Biochemist: The target is [ribosomal protein bS18]-alanine N-acetyltransferase from Alphaproteobacteria.

Target sequence: MTISFQKIGPAGAQLLSELQKGSFQDGEQLWSAEDMAILLRGPHVLAMTISQAGQVAGYILWRHAADEAEILSIGILPDYRGRDMASQLMSEILAEAAGRDIQEIFLEVRADNRAAIGLYLKCGFTQVGQRKDYYGDAVTGKQDALVLKYSAK

Starting minibinder: MDRIREIYESLVEFMKKHGIIDPEEEKELEKLFKQLEKARKSGDSSSIREARRRLRKFFRKFEEKAQKKLNRADYKLYKTLKEDIIYN

Predicted structure:
Amino acid sequence: MTISFQKIGPAGAQLLSELQKGSFQDGEQLWSAEDMAILLRGPHVLAMTISQAGQVAGYILWRHAADEAEILSIGILPDYRGRDMASQLMSEILAEAAGRDIQEIFLEVRADNRAAIGLYLKCGFTQVGQRKDYYGDAVTGKQDALVLKYSAK
Amino acid sequence: MDRIREIYESLVEFMKKHGIIDPEEEKELEKLFKQLEKARKSGDSSSIREARRRLRKFFRKFEEKAQKKLNRADYKLYKTLKEDIIYN
Repeated sequence: MTISFQKIGPAGAQLLSELQKGSFQDGEQLWSAEDMAILLRGPHVLAMTISQAGQVAGYILWRHAADEAEILSIGILPDYRGRDMASQLMSEILAEAAGRDIQEIFLEVRADNRAAIGLYLKCGFTQVGQRKDYYGDAVTGKQDALVLKYSAK
Repeated sequence: MDRIREIYESLVEFMKKHGIIDPEEEKELEKLFKQLEKARKSGDSSSIREARRRLRKFFRKFEEKAQKKLNRADYKLYKTLKEDIIYN
């Protein structure tokens, strides 16, 4: 069970778009390959994949400015869930952030996504806010977001 | 074409695609972005700060429209591109 990480640039936009689409259920608001490529051209946007035994299992997309960062998207393909893949990917990103002297990392997560919230809390994130009706739309229904923060030591 | 100019062109096309900016506003944005490019080439910190301030003020007029017209993922893309052109 070899775990590996790969930094991904704009040329990998199609792969990242497919990973995002495969990681989330219908009704999520996702980026096309074109939008992913545009996003990745930004000098402060970073992407990484996690693979097991040579098979790409998930990704993270994040950005930083000054001493702060935001996780823009993180996903694990269904067949790879329950194998601690998300926590390993997060640990790698926290180490990368520390190497860049990033002091705070923010993310937003659906309030009803208990598994993801539990993961982030175990990784050292704490809740610092909540945004009403942040996810979804008038047709599919609205859902609150929790705002979580990780503070470097 | 440098990377920041490419990002700027992507942002403008994105704003047009989503009906956030009209042709008159696009002309004003281009003028302000060119002022920032000129300031960066000069290396003058005061000129760079002023050009950034004018761009931030310009983008504030679109904030409400962008939040209403863009879904969450598109809004994150818009915000990221905007910050890239202003601060890089």

Structural biologist: Every structure and outcome here is predicted, and none comes from measurement.

Biochemist: What do the binder swaps R72F, T80V and E83M do to binding?

Structural biologist: Predicted binding is about unchanged, so the starting design remains our baseline. On binder helix 4, F72 loses a backbone hydrogen bond to target Q29 but adds packing against E108 and V109, and V80 reaches target L72. M83 gives up the salt bridge to target R63, and binder K76 loses its bridges too. Extra packing may offset the lost charge pairs.

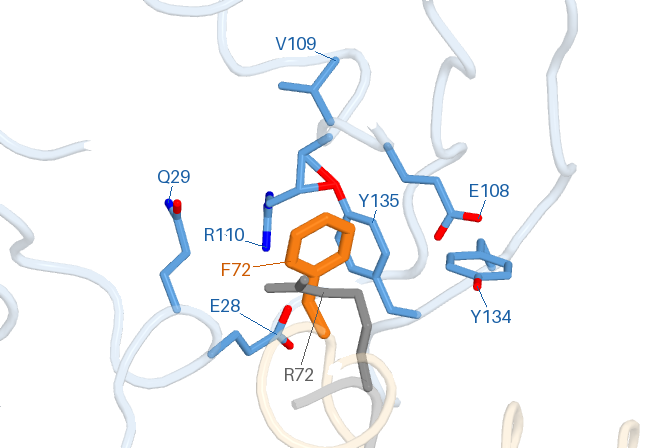
R72F near target Q29, E108, Y134 and Y135, with the old side chain gray, the new one orange and target residues blue. The close-ups each come from a single predicted structure, whose polar contacts are dashed; the text counts only contacts that most of the models share.

Biochemist: Is R72M with N88V an improvement or a regression?

Structural biologist: Neither; it is predicted to match the baseline, which stays. Methionine lies against target Y134 and Y135 as arginine does, without the bond to Q29. At the binder's tail, valine keeps contact with target P43 but loses the hydrogen bond to H44.

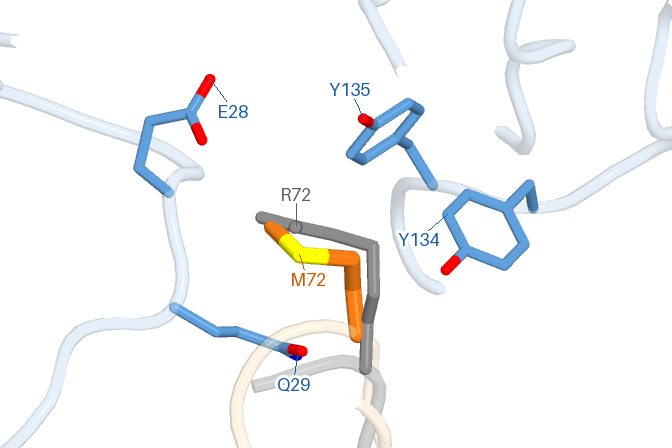
R72M beside target Q29, Y134 and Y135.

Biochemist: What verdict would you give D74E, K76R and K79N?

Structural biologist: Unfavourable; predicted binding goes down. In the baseline's helix 4, K76 bridges to target E70 and E108, while D74 and K79 sit near like charges, target D35 and R63. The candidate cannot be placed reliably, so its contacts can't explain the loss.

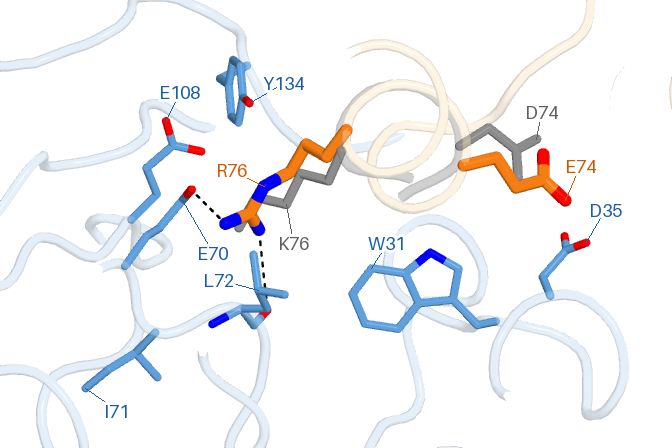
K76R and D74E with target D35, E70 and E108.

Biochemist: Should I worry about S10R, T80E and L81E?

Structural biologist: Yes, binding is predicted to worsen greatly. In the baseline, binder S10 and L81 rest against target I38, and T80 against target L39 and R63. No dependable arrangement emerges for the candidate. Charges probably suit that greasy patch poorly, though no swap can be blamed alone.

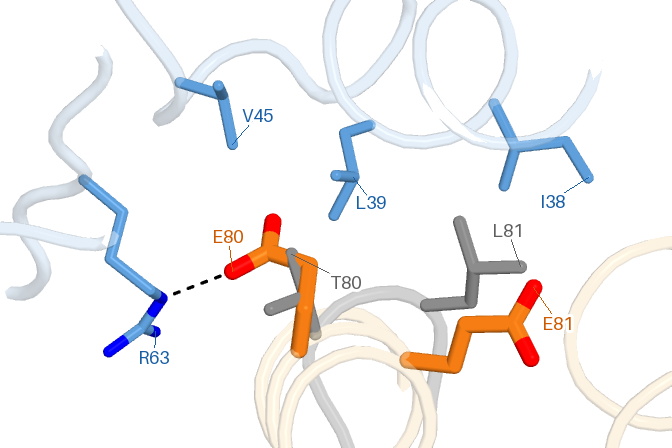
T80E and L81E with target I38, L39 and R63.

Biochemist: Would S10K alone be preferred over the baseline?

Structural biologist: No, neither is expected to bind better, so serine stays. This helix 1 lysine keeps the contact with target I38 and adds a salt bridge to E34, while binder K76 loses its bridge to target E70. A new charge pair need not bring a net gain.

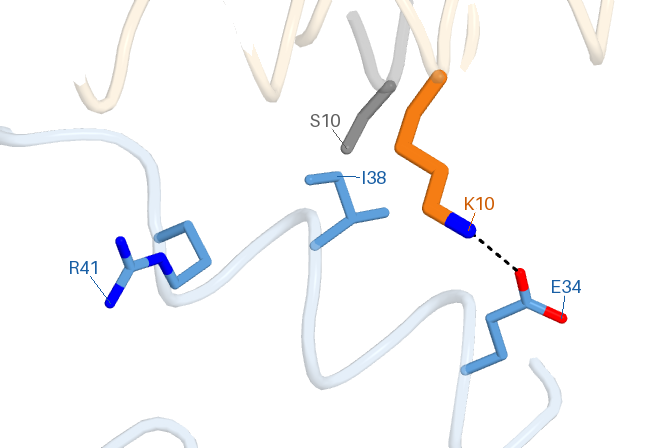
S10K near target E34, I38 and R41.

Biochemist: What's the binding verdict on R72W?

Structural biologist: No real change is predicted, and we keep the baseline. Tryptophan touches target Y135 but loses Y134 and the bond to Q29, so the large ring seems to buy nothing.

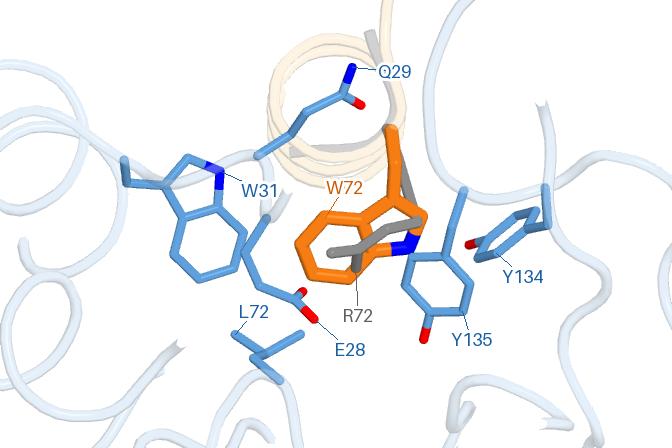
R72W among target Q29, W31, Y134 and Y135.

Biochemist: What consequence do R72K, A73L and K76Q have?

Structural biologist: Predicted binding becomes weaker. The baseline's A73 nestles against target Q29 and W31, and glutamine cannot replace binder K76's charge opposite target E70 and E108. Both candidates that replace K76 fare worse, suggesting it matters, but both carry other swaps and neither has a trustworthy pose.

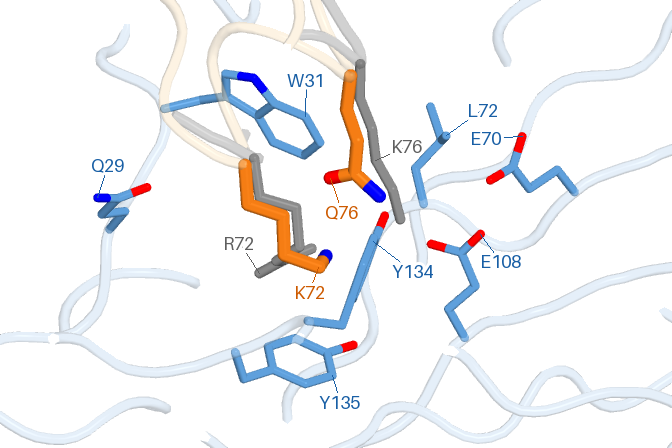
K76Q and R72K with target E70, E108, Y134 and Y135.

Biochemist: Is R72A a step forward or back?

Structural biologist: A predicted step forward, and it becomes the baseline. Alanine still meets target Y134 and Y135, so a long side chain appears unnecessary. The bond to target Q29 goes, while binder A73 gains a backbone hydrogen bond to target E28, K76 meets target L72, and D84 bridges to target R63. The helix may settle better, but those gains also appear in neutral candidates, so they don't fully explain it.

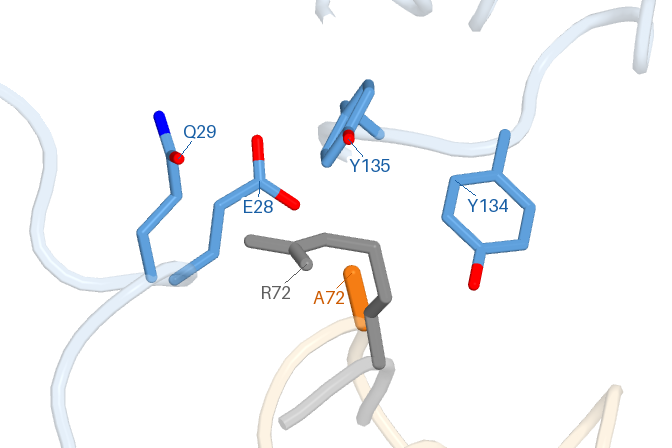
R72A beside target E28, Q29, Y134 and Y135.

Biochemist: How would you judge D84T?

Structural biologist: Favourably; computed binding goes up, and we carry it forward. This helix 4 position loses its salt bridge to target R63, and threonine only grazes target P43. The contacts don't account for the gain.

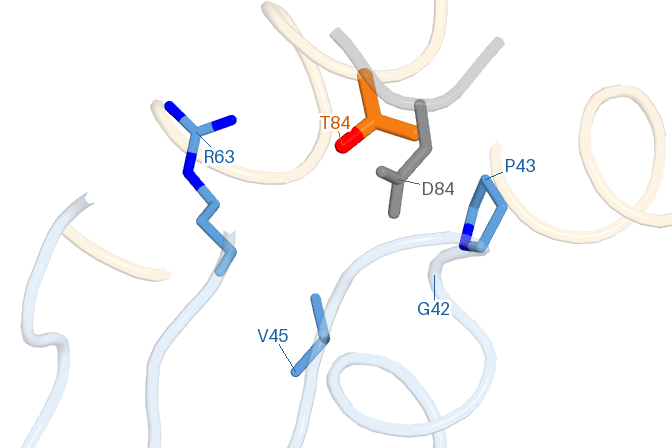
D84T near target G42, P43 and R63.

Biochemist: Is there cause for concern with E13R, Y75R and E83Y?

Structural biologist: No, they are expected to enhance binding, and all join the baseline. Binder position 75 trades packing on target Y134 for a hydrogen bond to its backbone. Y83 exchanges the bridge to target R63 for contact with A65, a small nonpolar surface suited to a ring. Binder position 13 has no lasting contact either way. The credit belongs to the set.

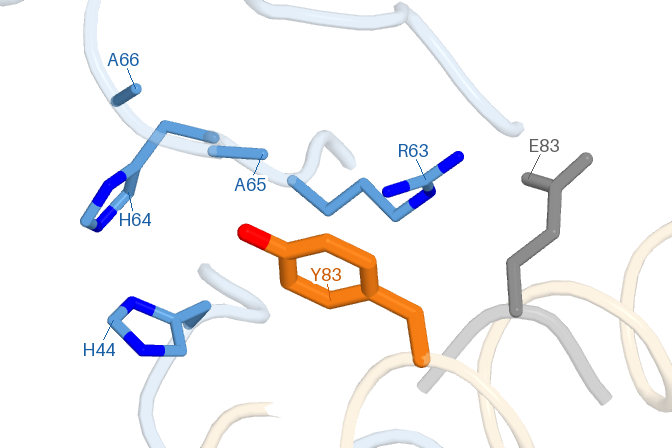
E83Y beside target H44, R63 and A65.

Biochemist: Would you choose E6Q with L81V over the baseline?

Structural biologist: Yes, it is predicted to bind better and becomes the baseline. Q6, on binder helix 1, gives up a salt bridge to target R41, while V81 keeps leucine's contact with target I38. The shorter side chain may fit more comfortably, although this pair doesn't isolate it.

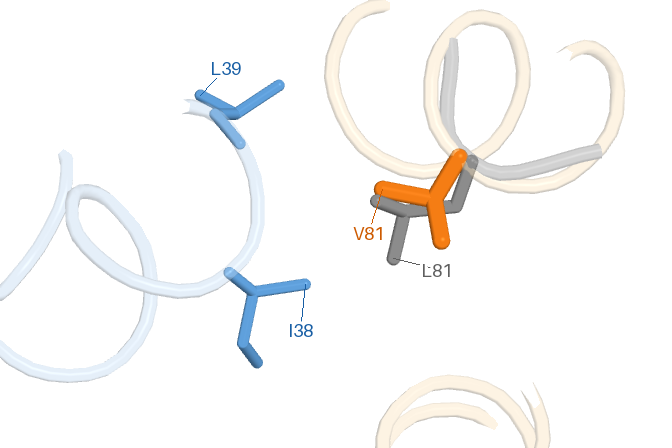
L81V against target I38 and L39.

Biochemist: What's the verdict on F14W, N71Q and T84E?

Structural biologist: Stronger predicted binding, so all are kept. Where binder F14 only brushes target D35, tryptophan, with its ring NH, hydrogen-bonds to it and lies against I38. Binder E84 reaches along the target's G42, P43 and H44 loop, hydrogen-bonding to the backbone and side chain of H44. Q71, in a binder loop, loosens its contact with target E28. W14 and E84 look the likelier contributors, but that is inference.

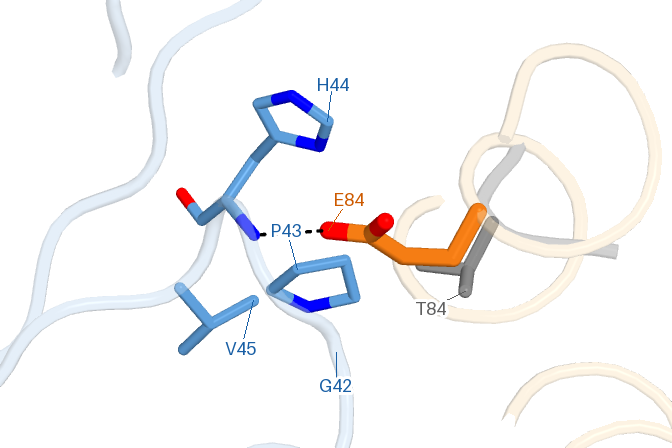
T84E with target G42, P43, H44 and V45.

Biochemist: What happens to binding with R40K and V81L?

Structural biologist: It is predicted to become much weaker, so the baseline stands. Position 40, on binder helix 2, has no stable target contact before or after. L81 touches target I38 and L39 as valine does, but binder W14 loses its hold on I38. Leucine may crowd that shared surface, consistent with the earlier gain involving valine.

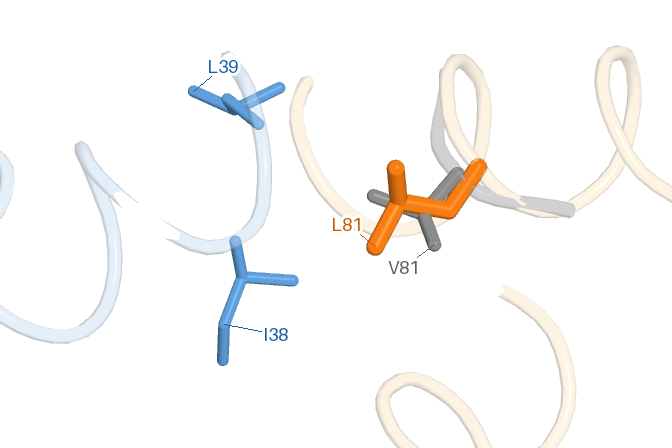
V81L against target I38 and L39.

Biochemist: Is Q35E an improvement or a regression?

Structural biologist: Neither; it performs on par in the predictions and isn't kept. This is also on binder helix 2, and neither side chain engages the target steadily.

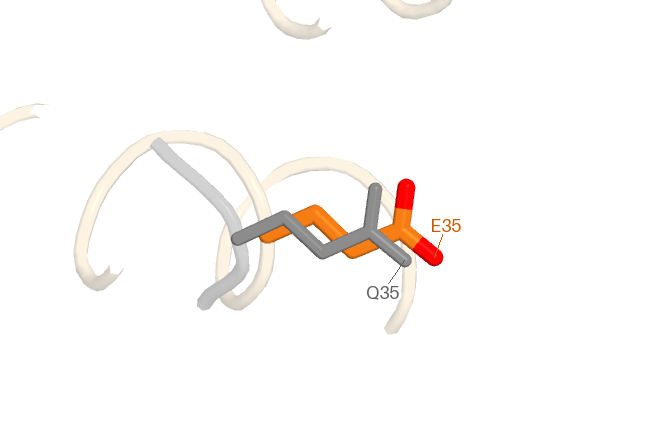
Q35E, with no target residue close enough to draw.

Biochemist: What verdict would you give K17R, Q71M and E84D?

Structural biologist: Unfavourable; modelled binding drops, and the baseline stays. Binder R17 turns a glancing contact into salt bridges with target E34 and D35, and M71 settles against target E28. But D84 loses the hydrogen bonds to target H44. Aspartate is one carbon shorter than glutamate, so reach may matter more than charge alone.

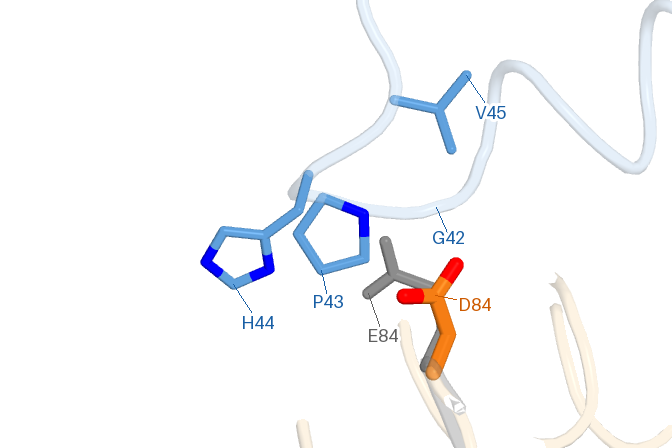
E84D near target G42, P43, H44 and V45.

Biochemist: Should I worry about Q71N, A73Q and N88G?

Structural biologist: No, binding is predicted to improve, and they are adopted. Binder N71 now rests against target Q29. Q73 keeps alanine's contacts with target Q29 and W31 and adds a hydrogen bond to Q29's backbone, while binder A72 regains a backbone bond to that residue. G88 largely lets go of target P43 and H44. Firmer anchoring around target Q29 plausibly outweighs that loss.

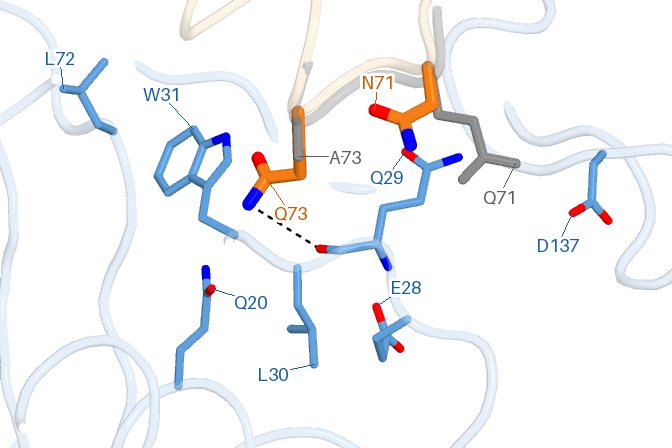
A73Q and Q71N among target E28, Q29, L30 and W31.

Biochemist: Which design is best overall?

Structural biologist: That last candidate, predicted to bind far better than the start. It carries E6Q, E13R, F14W, R72A, A73Q, Y75R, L81V, E83Y, D84E and N88G.

Final sequence: MDRIRQIYESLVRWMKKHGIIDPEEEKELEKLFKQLEKARKSGDSSSIREARRRLRKFFRKFEEKAQKKLNAQDRKLYKTVKYEIIYG

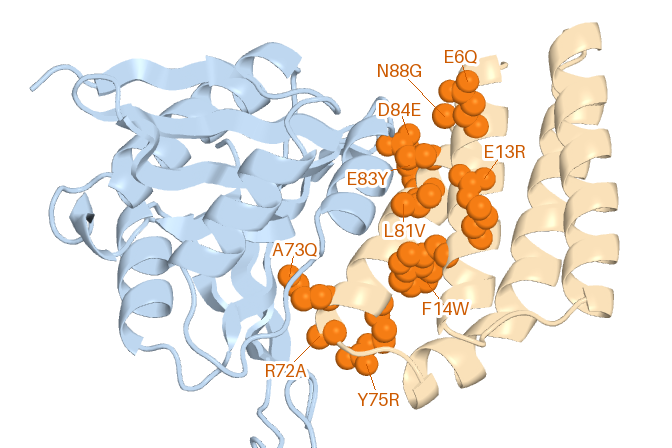
The final complex, with the target pale blue, the binder pale orange and side chains that differ from the start as orange spheres.

Biochemist: So what does this target want from a binder?

Structural biologist: The predictions favour an interface carried by binder helix 4, supported by helix 1. At one end, they favour a small A72 against target Y134 and Y135, amides at 71 and 73 around target Q29, and R75 bonding to the backbone of target Y134. In the middle, binder K76 pairs with target E108, while uncharged L77, T80 and a compact V81 cover the target's I38 and L39 patch, with binder W14 alongside. At the far end, they favour aromatic Y83 against target H44 and A65, and a glutamate at 84, long enough to hydrogen-bond to H44. Most of these preferences come from grouped swaps, so they remain inferences.

The predictions argue against acids at binder positions 80 and 81, leucine at 81 alongside W14, aspartate at 84 and probably replacing K76. Close fit and well-placed hydrogen bonds appear to count for more here than extra salt bridges.